# Fitting a minibinder to an Asgard cyclophilin-like domain

How does a small protein cover a surface that mixes greasy side chains, exposed backbone and charged groups? It has to shield the hydrocarbon from water while finding a partner for each polar group it buries. That is the problem posed by our target, a cyclophilin TM1367-like domain-containing protein from the Asgard group.

Target sequence: MVVKLENAKIESMEETETKNLRLLEISSREGEAKLTLELPEVLCETLDSEEPVDVHISPRETKRGSQSSIYAKGTIFKMKGNEDLRVVGSIGGLRMVISIKGASSTERRSFESEEFYIAIS

Starting binder, 92 residues: MKKEKLLYTETIEAENEEELIKKLKEKYGNIELIKPSEIYSKKKGGEPLIKILKLRLNGKILLDVIVLIETTKDGKVKANINVREPIEEEED

Here is the predicted structure of the unmutated complex.
């Protein structure tokens, strides 16, 4: 089970009030999924906002994660909706929000675990 | 997504993580460390690049305290401490 946003677009990497953190916004190619993630500035430097990225979110560790530009484990706090799914979680206190329009049953089940692993490459 | 409000920030350097924790206790008093979260990056090698600690101060007051710990090239640790106002849920 995995949620994939492949060839996704980085819409913005905006400064936040929190020093050394950026707010990263990523949208899927067709716009059906949107990811918002707080990310340390030093890690944002590993990404090129002009280039597409692949985002994989899984309830389990993957070997793909160790080969990614960014790999982290987080916790899911809230899941709302069915086909218009909204999920809120965090990575050690850094906010993660993903919204998916027309979410599949596989996508919905991927967030039923209390934990998630996110890889961005 | 609503951005969390920053109340206080600072940077602390230490020779290692053990010394960093000692400095945090000296400065902030009774702290409780919550198990760290780690973020990895291929471009920075195989070890975790960023550790995130959450702190509970004085056992009774829970603030959203995020400590971003980075290991510098000379083997020391650099920590950025951010104390944020808790925000429970994003609004509709």
């Amino acid at each position: 089970m995995v949620v994939k946003l492949e060839n996704a677009k980085i819409e913005s990497m905006e400064e936040t009030e929190t020093k050394n953190l950026r707010l990263l916004e990523i949208s899927s190619r067709e716009g059906e999924a949107k990811l918002t993630l707080e990310l340390p500035e030093v890690l944002c430097e590993t990404l090129d906002s002009e280039e597409p990225v692949d985002v994989h979110i899984s309830p389990r560790e993957t070997k793909r994660g160790s080969q990614s530009s960014i790999y982290a484990k987080g916790t899911i706090f809230k899941m709302k909706g069915n086909e218009d799914l909204r999920v809120v979680g965090s990575i050690g206190g850094l906010r993660m929000v993903i919204s998916i329009k027309g979410a599949s049953s596989t996508e919905r089940r991927s967030f039923e675990s209390e934990e998630f692993y996110i890889a961005i490459s | 997504m609503k951005k969390e409000k920053l109340l206080y920030t600072e940077t602390i350097e230490a020779e290692n993580e053990e010394e960093l924790i000692k400095k945090l206790k000296e400065k902030y008093g009774n702290i409780e460390l919550i198990k760290p979260s780690e973020i990895y990056s291929k471009k920075k090698g195989g070890e975790p690049l960023i550790k995130i600690l959450k702190l509970r101060l004085n056992g009774k007051i829970l603030l959203d305290v995020i400590v971003l710990i980075e290991t510098t090239k000379d083997g020391k640790v650099k920590a950025n401490i951010n104390v944020r106002e808790p925000i429970e849920e994003e609004e509709d």

All structures and binding outcomes here are computed predictions, with no laboratory measurement behind them.

At the start, binder strand 3 pairs with the backbone around target Tyr71. Strand 4 covers target Pro40, Val42 and Leu43 and, with strand 5, meets the target's Gly92–Gly93 loop. Strand 6 and the binder's N-terminus lie near target Thr18 and Arg95. Each variant is made from the running best, and residues belong to the binder unless marked as the target's.

## Around the target's glycine loop

Might Lys5→Phe/Glu38→Gln/Ile52→Val be expected to bind more poorly? No; binding should be similar, and the starting design stays. The shorter Val52 gives up target Ile91 but still rests on target Gly92 and Leu94. Phe5 finds no lasting partner, and position 38 remains at the fringe, so little seems to be gained or lost.

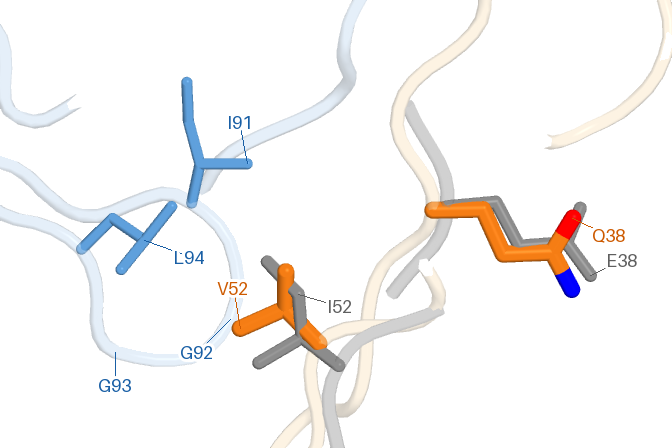
Ile52→Val and Glu38→Gln, with old side chains gray, new ones orange, and target Ile91, Gly92, Gly93 and Leu94 blue. Dashes in these pictures mark polar contacts in a single prediction; the text goes by what most predictions agree on, which may be fewer bonds.

Is Lys3→Tyr/Thr9→Lys/Glu38→Asp an upgrade over the running best? No, it is a predicted downgrade. Lys3 ordinarily hydrogen-bonds to the backbone of target Glu15, while the other two positions only graze the target. Losing that bond could matter, but the variant cannot be placed reliably enough to tell.

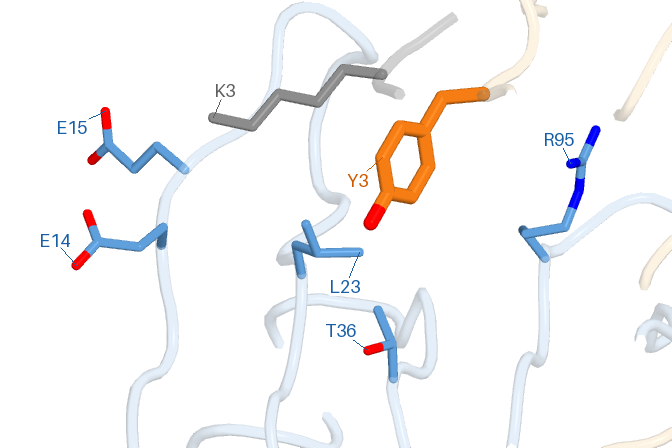
Lys3→Tyr, with target Glu14, Glu15, Leu23, Thr36 and Arg95.

Relative to the running best, is Ile52→Val/Leu53→Ile/Glu90→Gln a tighter or a looser binder? Tighter, by prediction, and all three substitutions carry forward. Val52 again releases target Ile91, Ile53 now brushes target Gly92, and position 90 still skims target Arg86. Elsewhere, Lys44 gains a salt bridge to target Glu45 and contact with target Thr46. Val52 also appears in the earlier, neutral variant, so the benefit may come from how this combination seats the sheet.

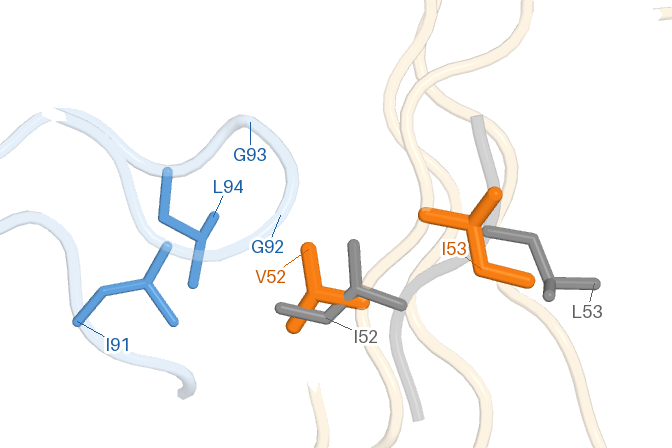
Ile52→Val and Leu53→Ile, with target Ile91 through Leu94.

Should we expect poorer binding from Leu6→Arg/Val52→Leu/Ile66→Thr? Yes, much poorer. Arg6 trades leucine's contacts with target Glu17 for a hydrogen bond to target Thr18 and a salt bridge to target Glu38. Leu52 reaches target Ile91, but Thr66 loses close packing against target Gly93, and the backbone bond between Lys54 and target Gly92 disappears. The new contacts apparently cannot compensate for a disturbed fit along the loop.

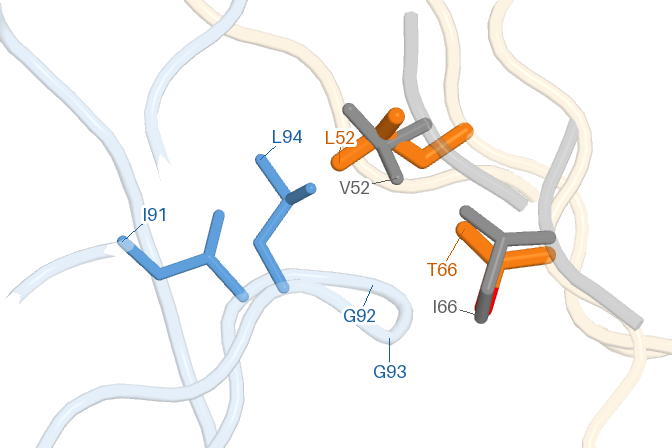
Val52→Leu and Ile66→Thr, with target Ile91 through Leu94.

## The paired strand and the neighbouring sheet

Does Tyr40→Ile improve on the running best? No, predicted binding weakens. The backbone bond to target Tyr71 survives, but isoleucine does not reproduce the ring's packing against that residue. Farther along, Lys42, Lys43 and Lys44 each lose a polar contact, suggesting that tyrosine helps position this stretch in the present design.

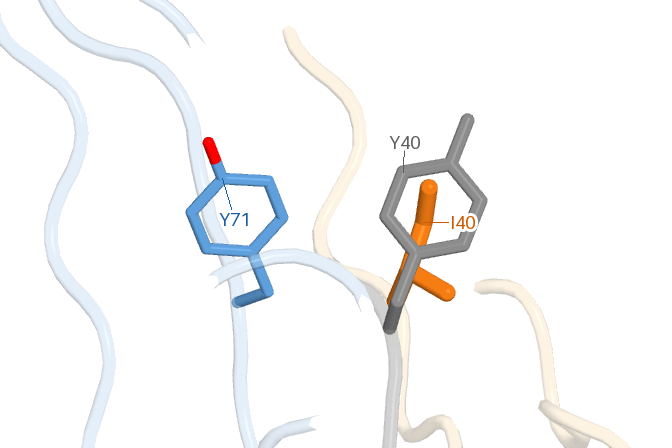
Tyr40→Ile, with target Tyr71.

Will Ile66→Tyr hold the target more tightly or more loosely? Far more loosely, the prediction says. Tyrosine keeps the packing against target Gly93 and even adds a hydrogen bond to its backbone, but Lys54 loses its bond to target Gly92. Glycines let a partner approach closely, and a bulky ring may prop the surfaces apart.

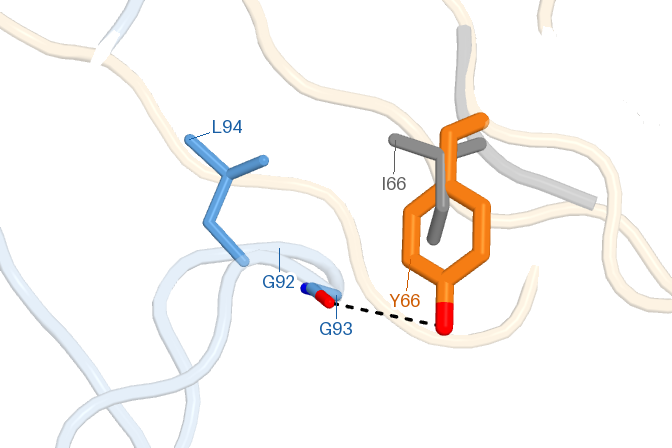
Ile66→Tyr, with target Gly92, Gly93 and Leu94.

Might Asp64→Tyr weaken binding? Yes, a large loss is expected. Asp64, on strand 5, forms a salt bridge with target Arg95, whereas the tyrosine variant has no dependable bound arrangement. This lone substitution shows that the position matters, probably through its charge, although the ring's bulk could also be responsible.

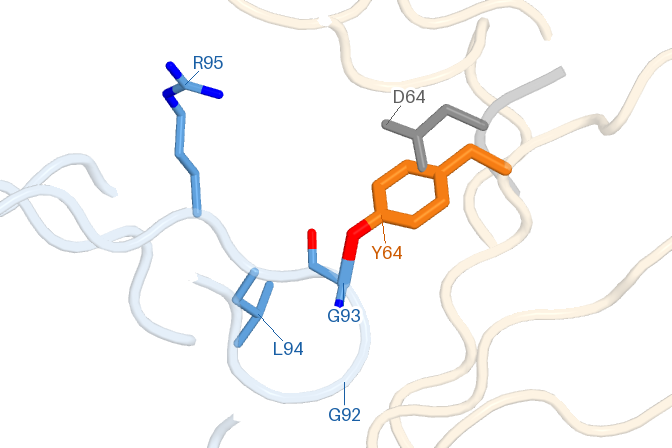
Asp64→Tyr, with target Gly92 through Arg95.

Is Glu38→Asp/Lys42→Arg/Lys43→Leu a step up for binding? No, it is modelled as a step down. Position 38 stays peripheral, and Arg42 adds a hydrogen bond to the backbone of target Gln67. Leucine, however, has no side-chain donor to replace the bond from Lys43 to target Thr46. Lys44 also loses its salt bridge and Lys54 its backbone bond, and these losses plausibly outweigh the gain.

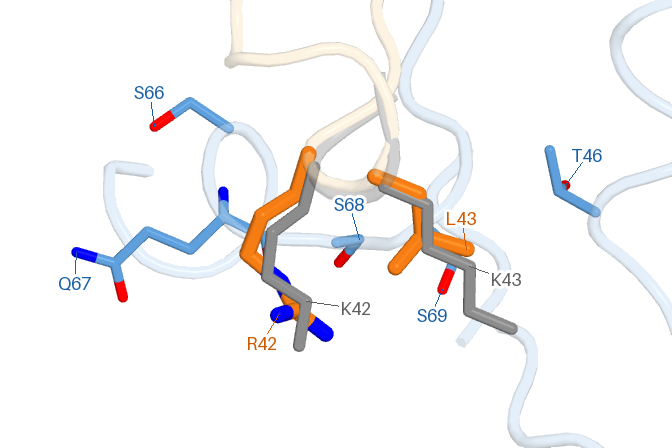
Lys42→Arg and Lys43→Leu, with target Thr46 and Ser66 through Ser69.

## Charged contacts and the rim

Which way does Thr9→Gln/Lys35→Asn/Arg84→His move affinity? Sharply down, by prediction, leaving no trustworthy complex to inspect. In the running best, Thr9 grazes target Lys19, Lys35 rests on target Thr75, and Arg84 both hydrogen-bonds to target Thr18 and pairs with target Glu38. Histidine, shorter and mostly uncharged, is a reasonable suspect, though it is not tested alone.

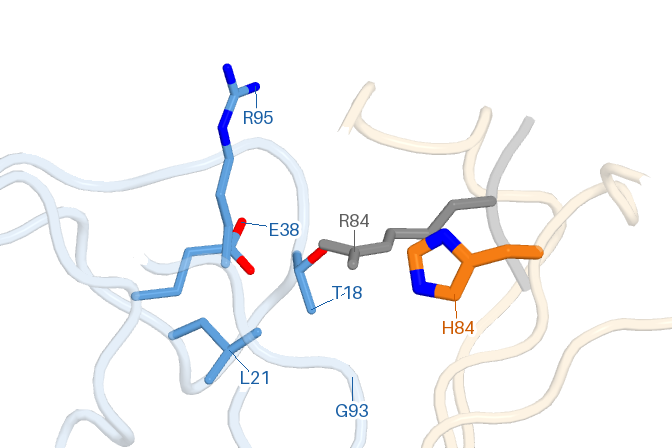
Arg84→His, with target Thr18, Leu21, Glu38, Gly93 and Arg95.

Would Lys44→His/Ile50→Val/Arg84→His be expected to bind less well? Yes, far less well, and its position on the target is uncertain. The salt bridges from Lys44 to target Glu45 and from Arg84 to target Glu38 are both at risk, while valine offers less hydrocarbon to target Pro40, Val42 and Leu43. Suspicion of His84 grows, but its companions could contribute.

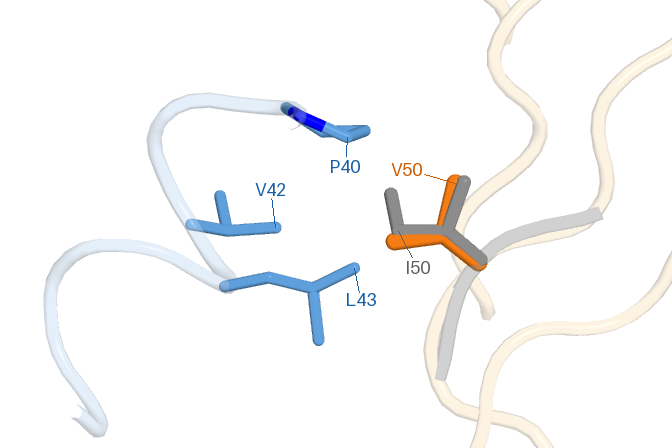
Ile50→Val, with target Pro40, Val42 and Leu43.

Is Leu6→Met/Ser41→Pro/Glu70→Tyr an upgrade? No, it is a computed downgrade. Tyr70 settles against target Val42, which glutamate only skims. Met6 still touches target Glu17 but lacks leucine's backbone bond, and Pro41 loses serine's hydrogen bond to target Ser69. With neither a hydroxyl nor a backbone NH, proline probably suits this paired strand poorly.

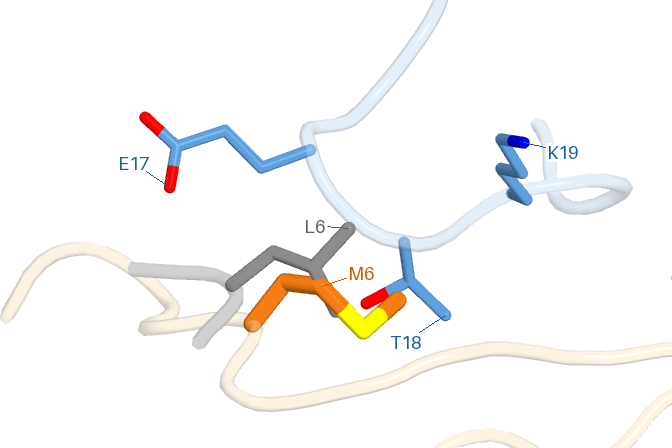
Leu6→Met, with target Glu17, Thr18 and Lys19.

Is Lys35→Leu/Ile53→His/Asp64→Tyr tighter or looser than the running best? Much looser in the prediction, with no reliable placement. The original residues touch target Thr75, brush target Gly92 and pair with target Arg95, respectively. Tyr64 is damaging by itself and could explain the result, so we learn little about the other two.

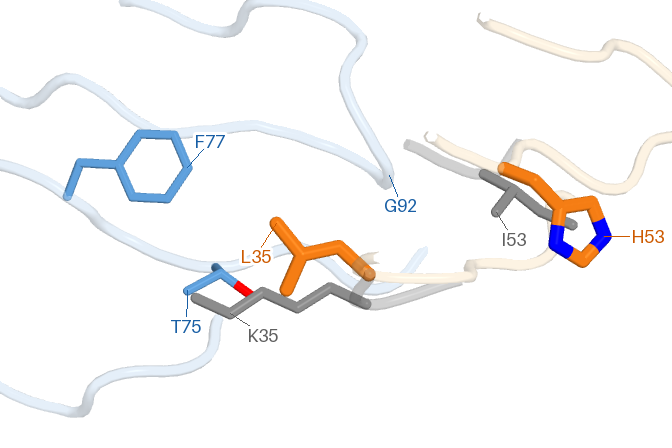
Lys35→Leu and Ile53→His, with target Thr75, Phe77 and Gly92.

Might binding suffer with Met1→Leu/Tyr40→Asn/Lys54→Arg? Yes, poorer binding is expected. Leu1 gives up methionine's packing against target Leu23, Thr36, Arg95 and Val97. Asn40 keeps only the backbone bond to target Tyr71, and Arg54 loses the one to target Gly92. All three positions shed contacts, so the cost may be shared.

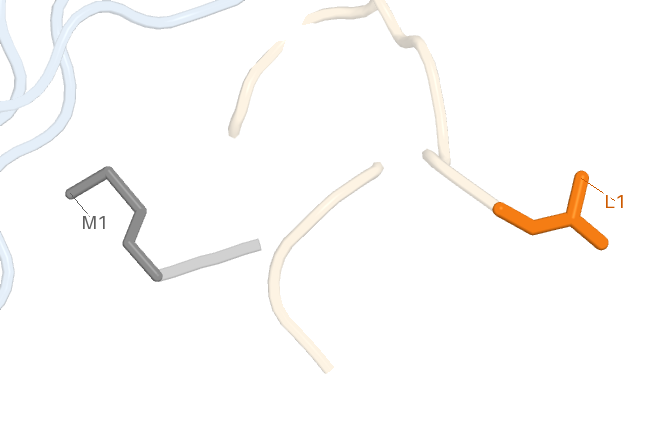
Met1→Leu, with the old binder laid onto the new pose and no target residue near enough to draw.

## Beside the target's Glu17–Asn20 loop

Is Leu68→Met an upgrade over the running best? Yes, a predicted upgrade, and it is kept. Leucine contacts target Leu21, while methionine also reaches target Asn20 and Pro40. Its longer, flexible chain seems to fill the space between them, and no existing contact is sacrificed. Nearby, Asn82 gains packing and a hydrogen bond with target Lys19.

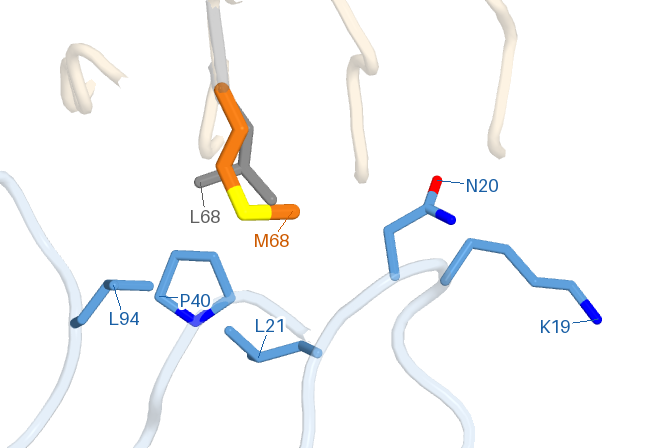
Leu68→Met, with target Lys19, Asn20, Leu21, Pro40 and Leu94.

Does Thr9→Val/Glu38→Arg/Glu91→Lys tighten or loosen binding? It is predicted to loosen it greatly. Position 9 still touches target Lys19, position 38 remains marginal, and position 91 has no steady partner, so the local contacts do not explain the drop. Elsewhere, Leu6 and Met68 lose contacts with the target loop. Turning two acids into bases may upset the wider electrostatics.

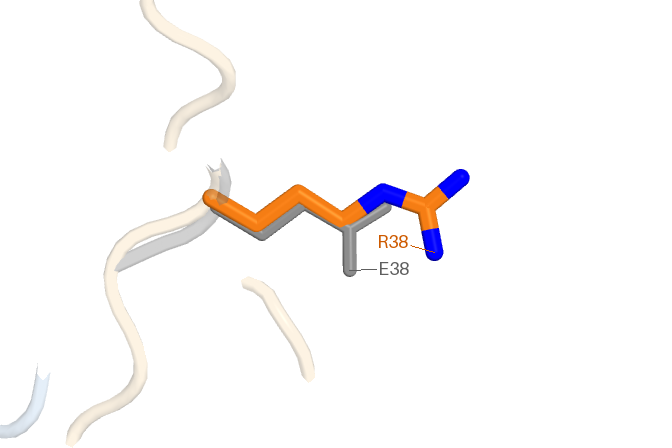
Glu38→Arg, with no target residue near enough to draw.

Should Thr9→Ala/Pro36→Gln/Asn80→Phe bind more poorly? Yes, that is the prediction. Ala9 retains contact with target Lys19, and Gln36 comes just within reach of target Gly92. Phe80 lies against target Asn20 but cannot make asparagine's hydrogen bond, perhaps leaving a covered amide unsatisfied. Lys35 also loses a salt bridge to target Glu114.

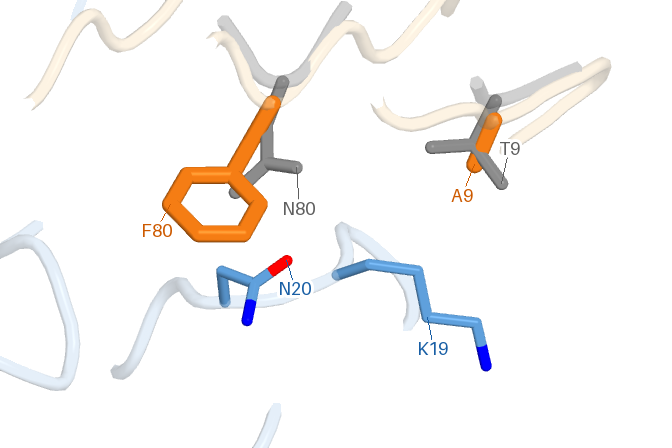
Asn80→Phe and Thr9→Ala, with target Lys19 and Asn20.

## The hydrophobic patch and the adjoining strand

Does Ile39→Leu/Ile50→Phe/Asn82→Asp improve on the running best? No, computed binding is far worse, and the bound geometry is unresolved. Both isoleucines ordinarily cover target Pro40 and Leu43, where altered branching and a large ring may not fit. Asp82 also lacks the amide that probably donates asparagine's hydrogen bond to the backbone of target Lys19. Any of the three could be responsible.

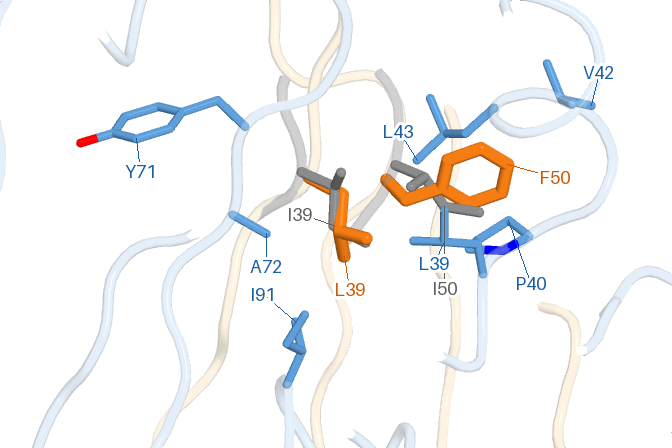
Ile39→Leu and Ile50→Phe, with target residues including Pro40, Val42, Leu43, Ala72 and Ile91.

Is Glu4→Arg/Tyr40→Ile/Pro48→Leu a tighter or a looser binder? Tighter, as modelled, and it becomes the running best. Leu48 packs against target Val42 and Leu43, where proline makes no steady contact. Meanwhile, Arg4 replaces a salt bridge to target Arg95 with a like-charge encounter, and Ile40, unfavorable earlier on its own, again loses packing against target Tyr71. Extra hydrophobic burial by Leu48 is the likeliest explanation, though no variant isolates it.

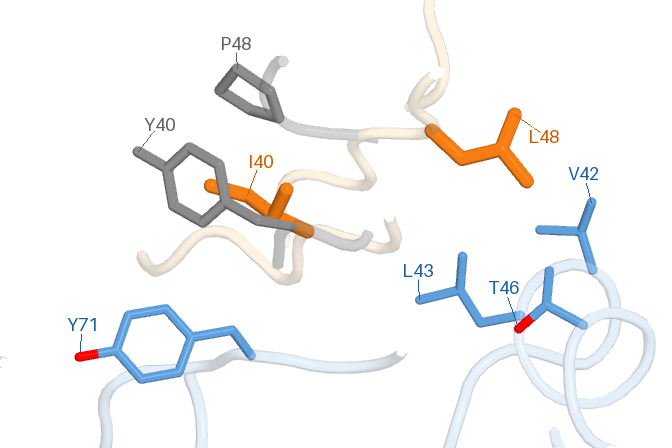
Tyr40→Ile and Pro48→Leu, with target Val42, Leu43, Thr46 and Tyr71.

Might Ile40→Leu/Lys42→Gln/Met68→Thr bind more poorly? Yes, much poorer binding is expected. Leu40 preserves the backbone bond to target Tyr71, but Gln42 loses lysine's bonds to target Ser66 and Ser68. Thr68, presumably too short, makes none of methionine's contacts with target Asn20, Leu21 and Pro40. Lys54 also lets go of target Gly92, so the damage appears widespread.

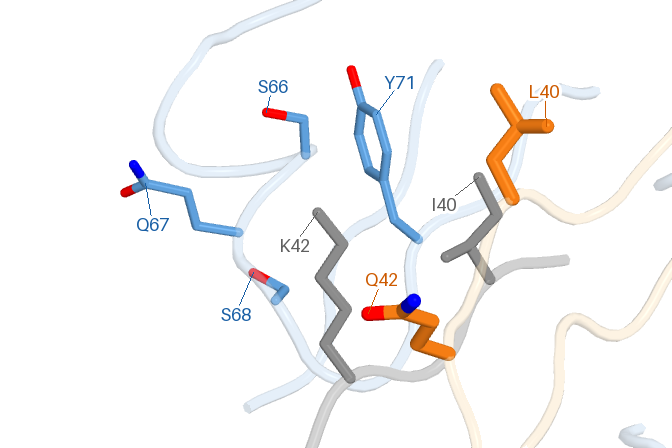
Lys42→Gln and Ile40→Leu, with target Ser66, Gln67, Ser68 and Tyr71.

## The whole interface

The best design overall carries Glu4→Arg/Tyr40→Ile/Pro48→Leu/Ile52→Val/Leu53→Ile/Leu68→Met/Glu90→Gln. It is predicted to bind far better than the start, with a confidently modelled interface.

Final sequence: MKKRKLLYTETIEAENEEELIKKLKEKYGNIELIKPSEIISKKKGGELLIKVIKLRLNGKILLDVIVMIETTKDGKVKANINVREPIEEQED

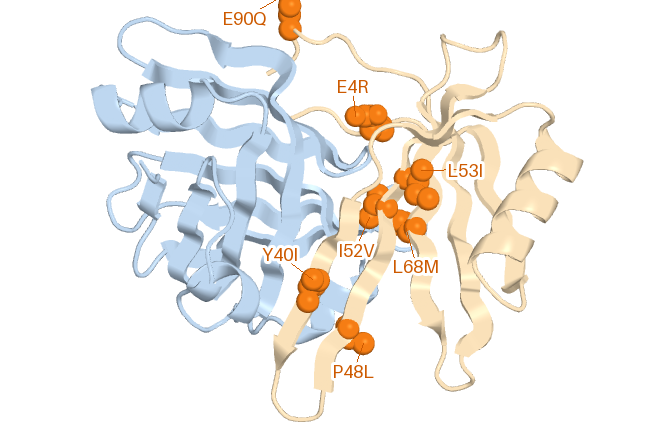
The final complex, with the target pale blue, the binder pale orange and side chains that differ from the start as orange spheres.

What, then, does this target want? The predictions favor aliphatic cover over target Pro40, Val42 and Leu43, supplied by Ile39, Leu48 and Ile50, with a long, flexible Met68 reaching target Asn20 and Leu21. At the target's glycine loop they favor modest nonpolar side chains, such as Val52 and Ile66. Every variant seen to lose the nearby backbone bond between Lys54 and target Gly92 fares worse.

They also favor keeping the polar partners: strand 3 hydrogen-bonded through positions 40 to 42, an acid at 64 for target Arg95, arginine at 84 for target Glu38, and amides at 80 and 82 for target Asn20 and Lys19. Of these partners, Asp64 has the most direct support.

The predictions argue against tyrosine at 64 or 66 and, less directly, against proline at 41, a short polar residue at 68 and histidine at 84. Arg4 and Ile40 may simply be passengers in a favorable combination. Overall, they favor extending nonpolar contact where there is room for it, while preserving the close fit to the target's backbone.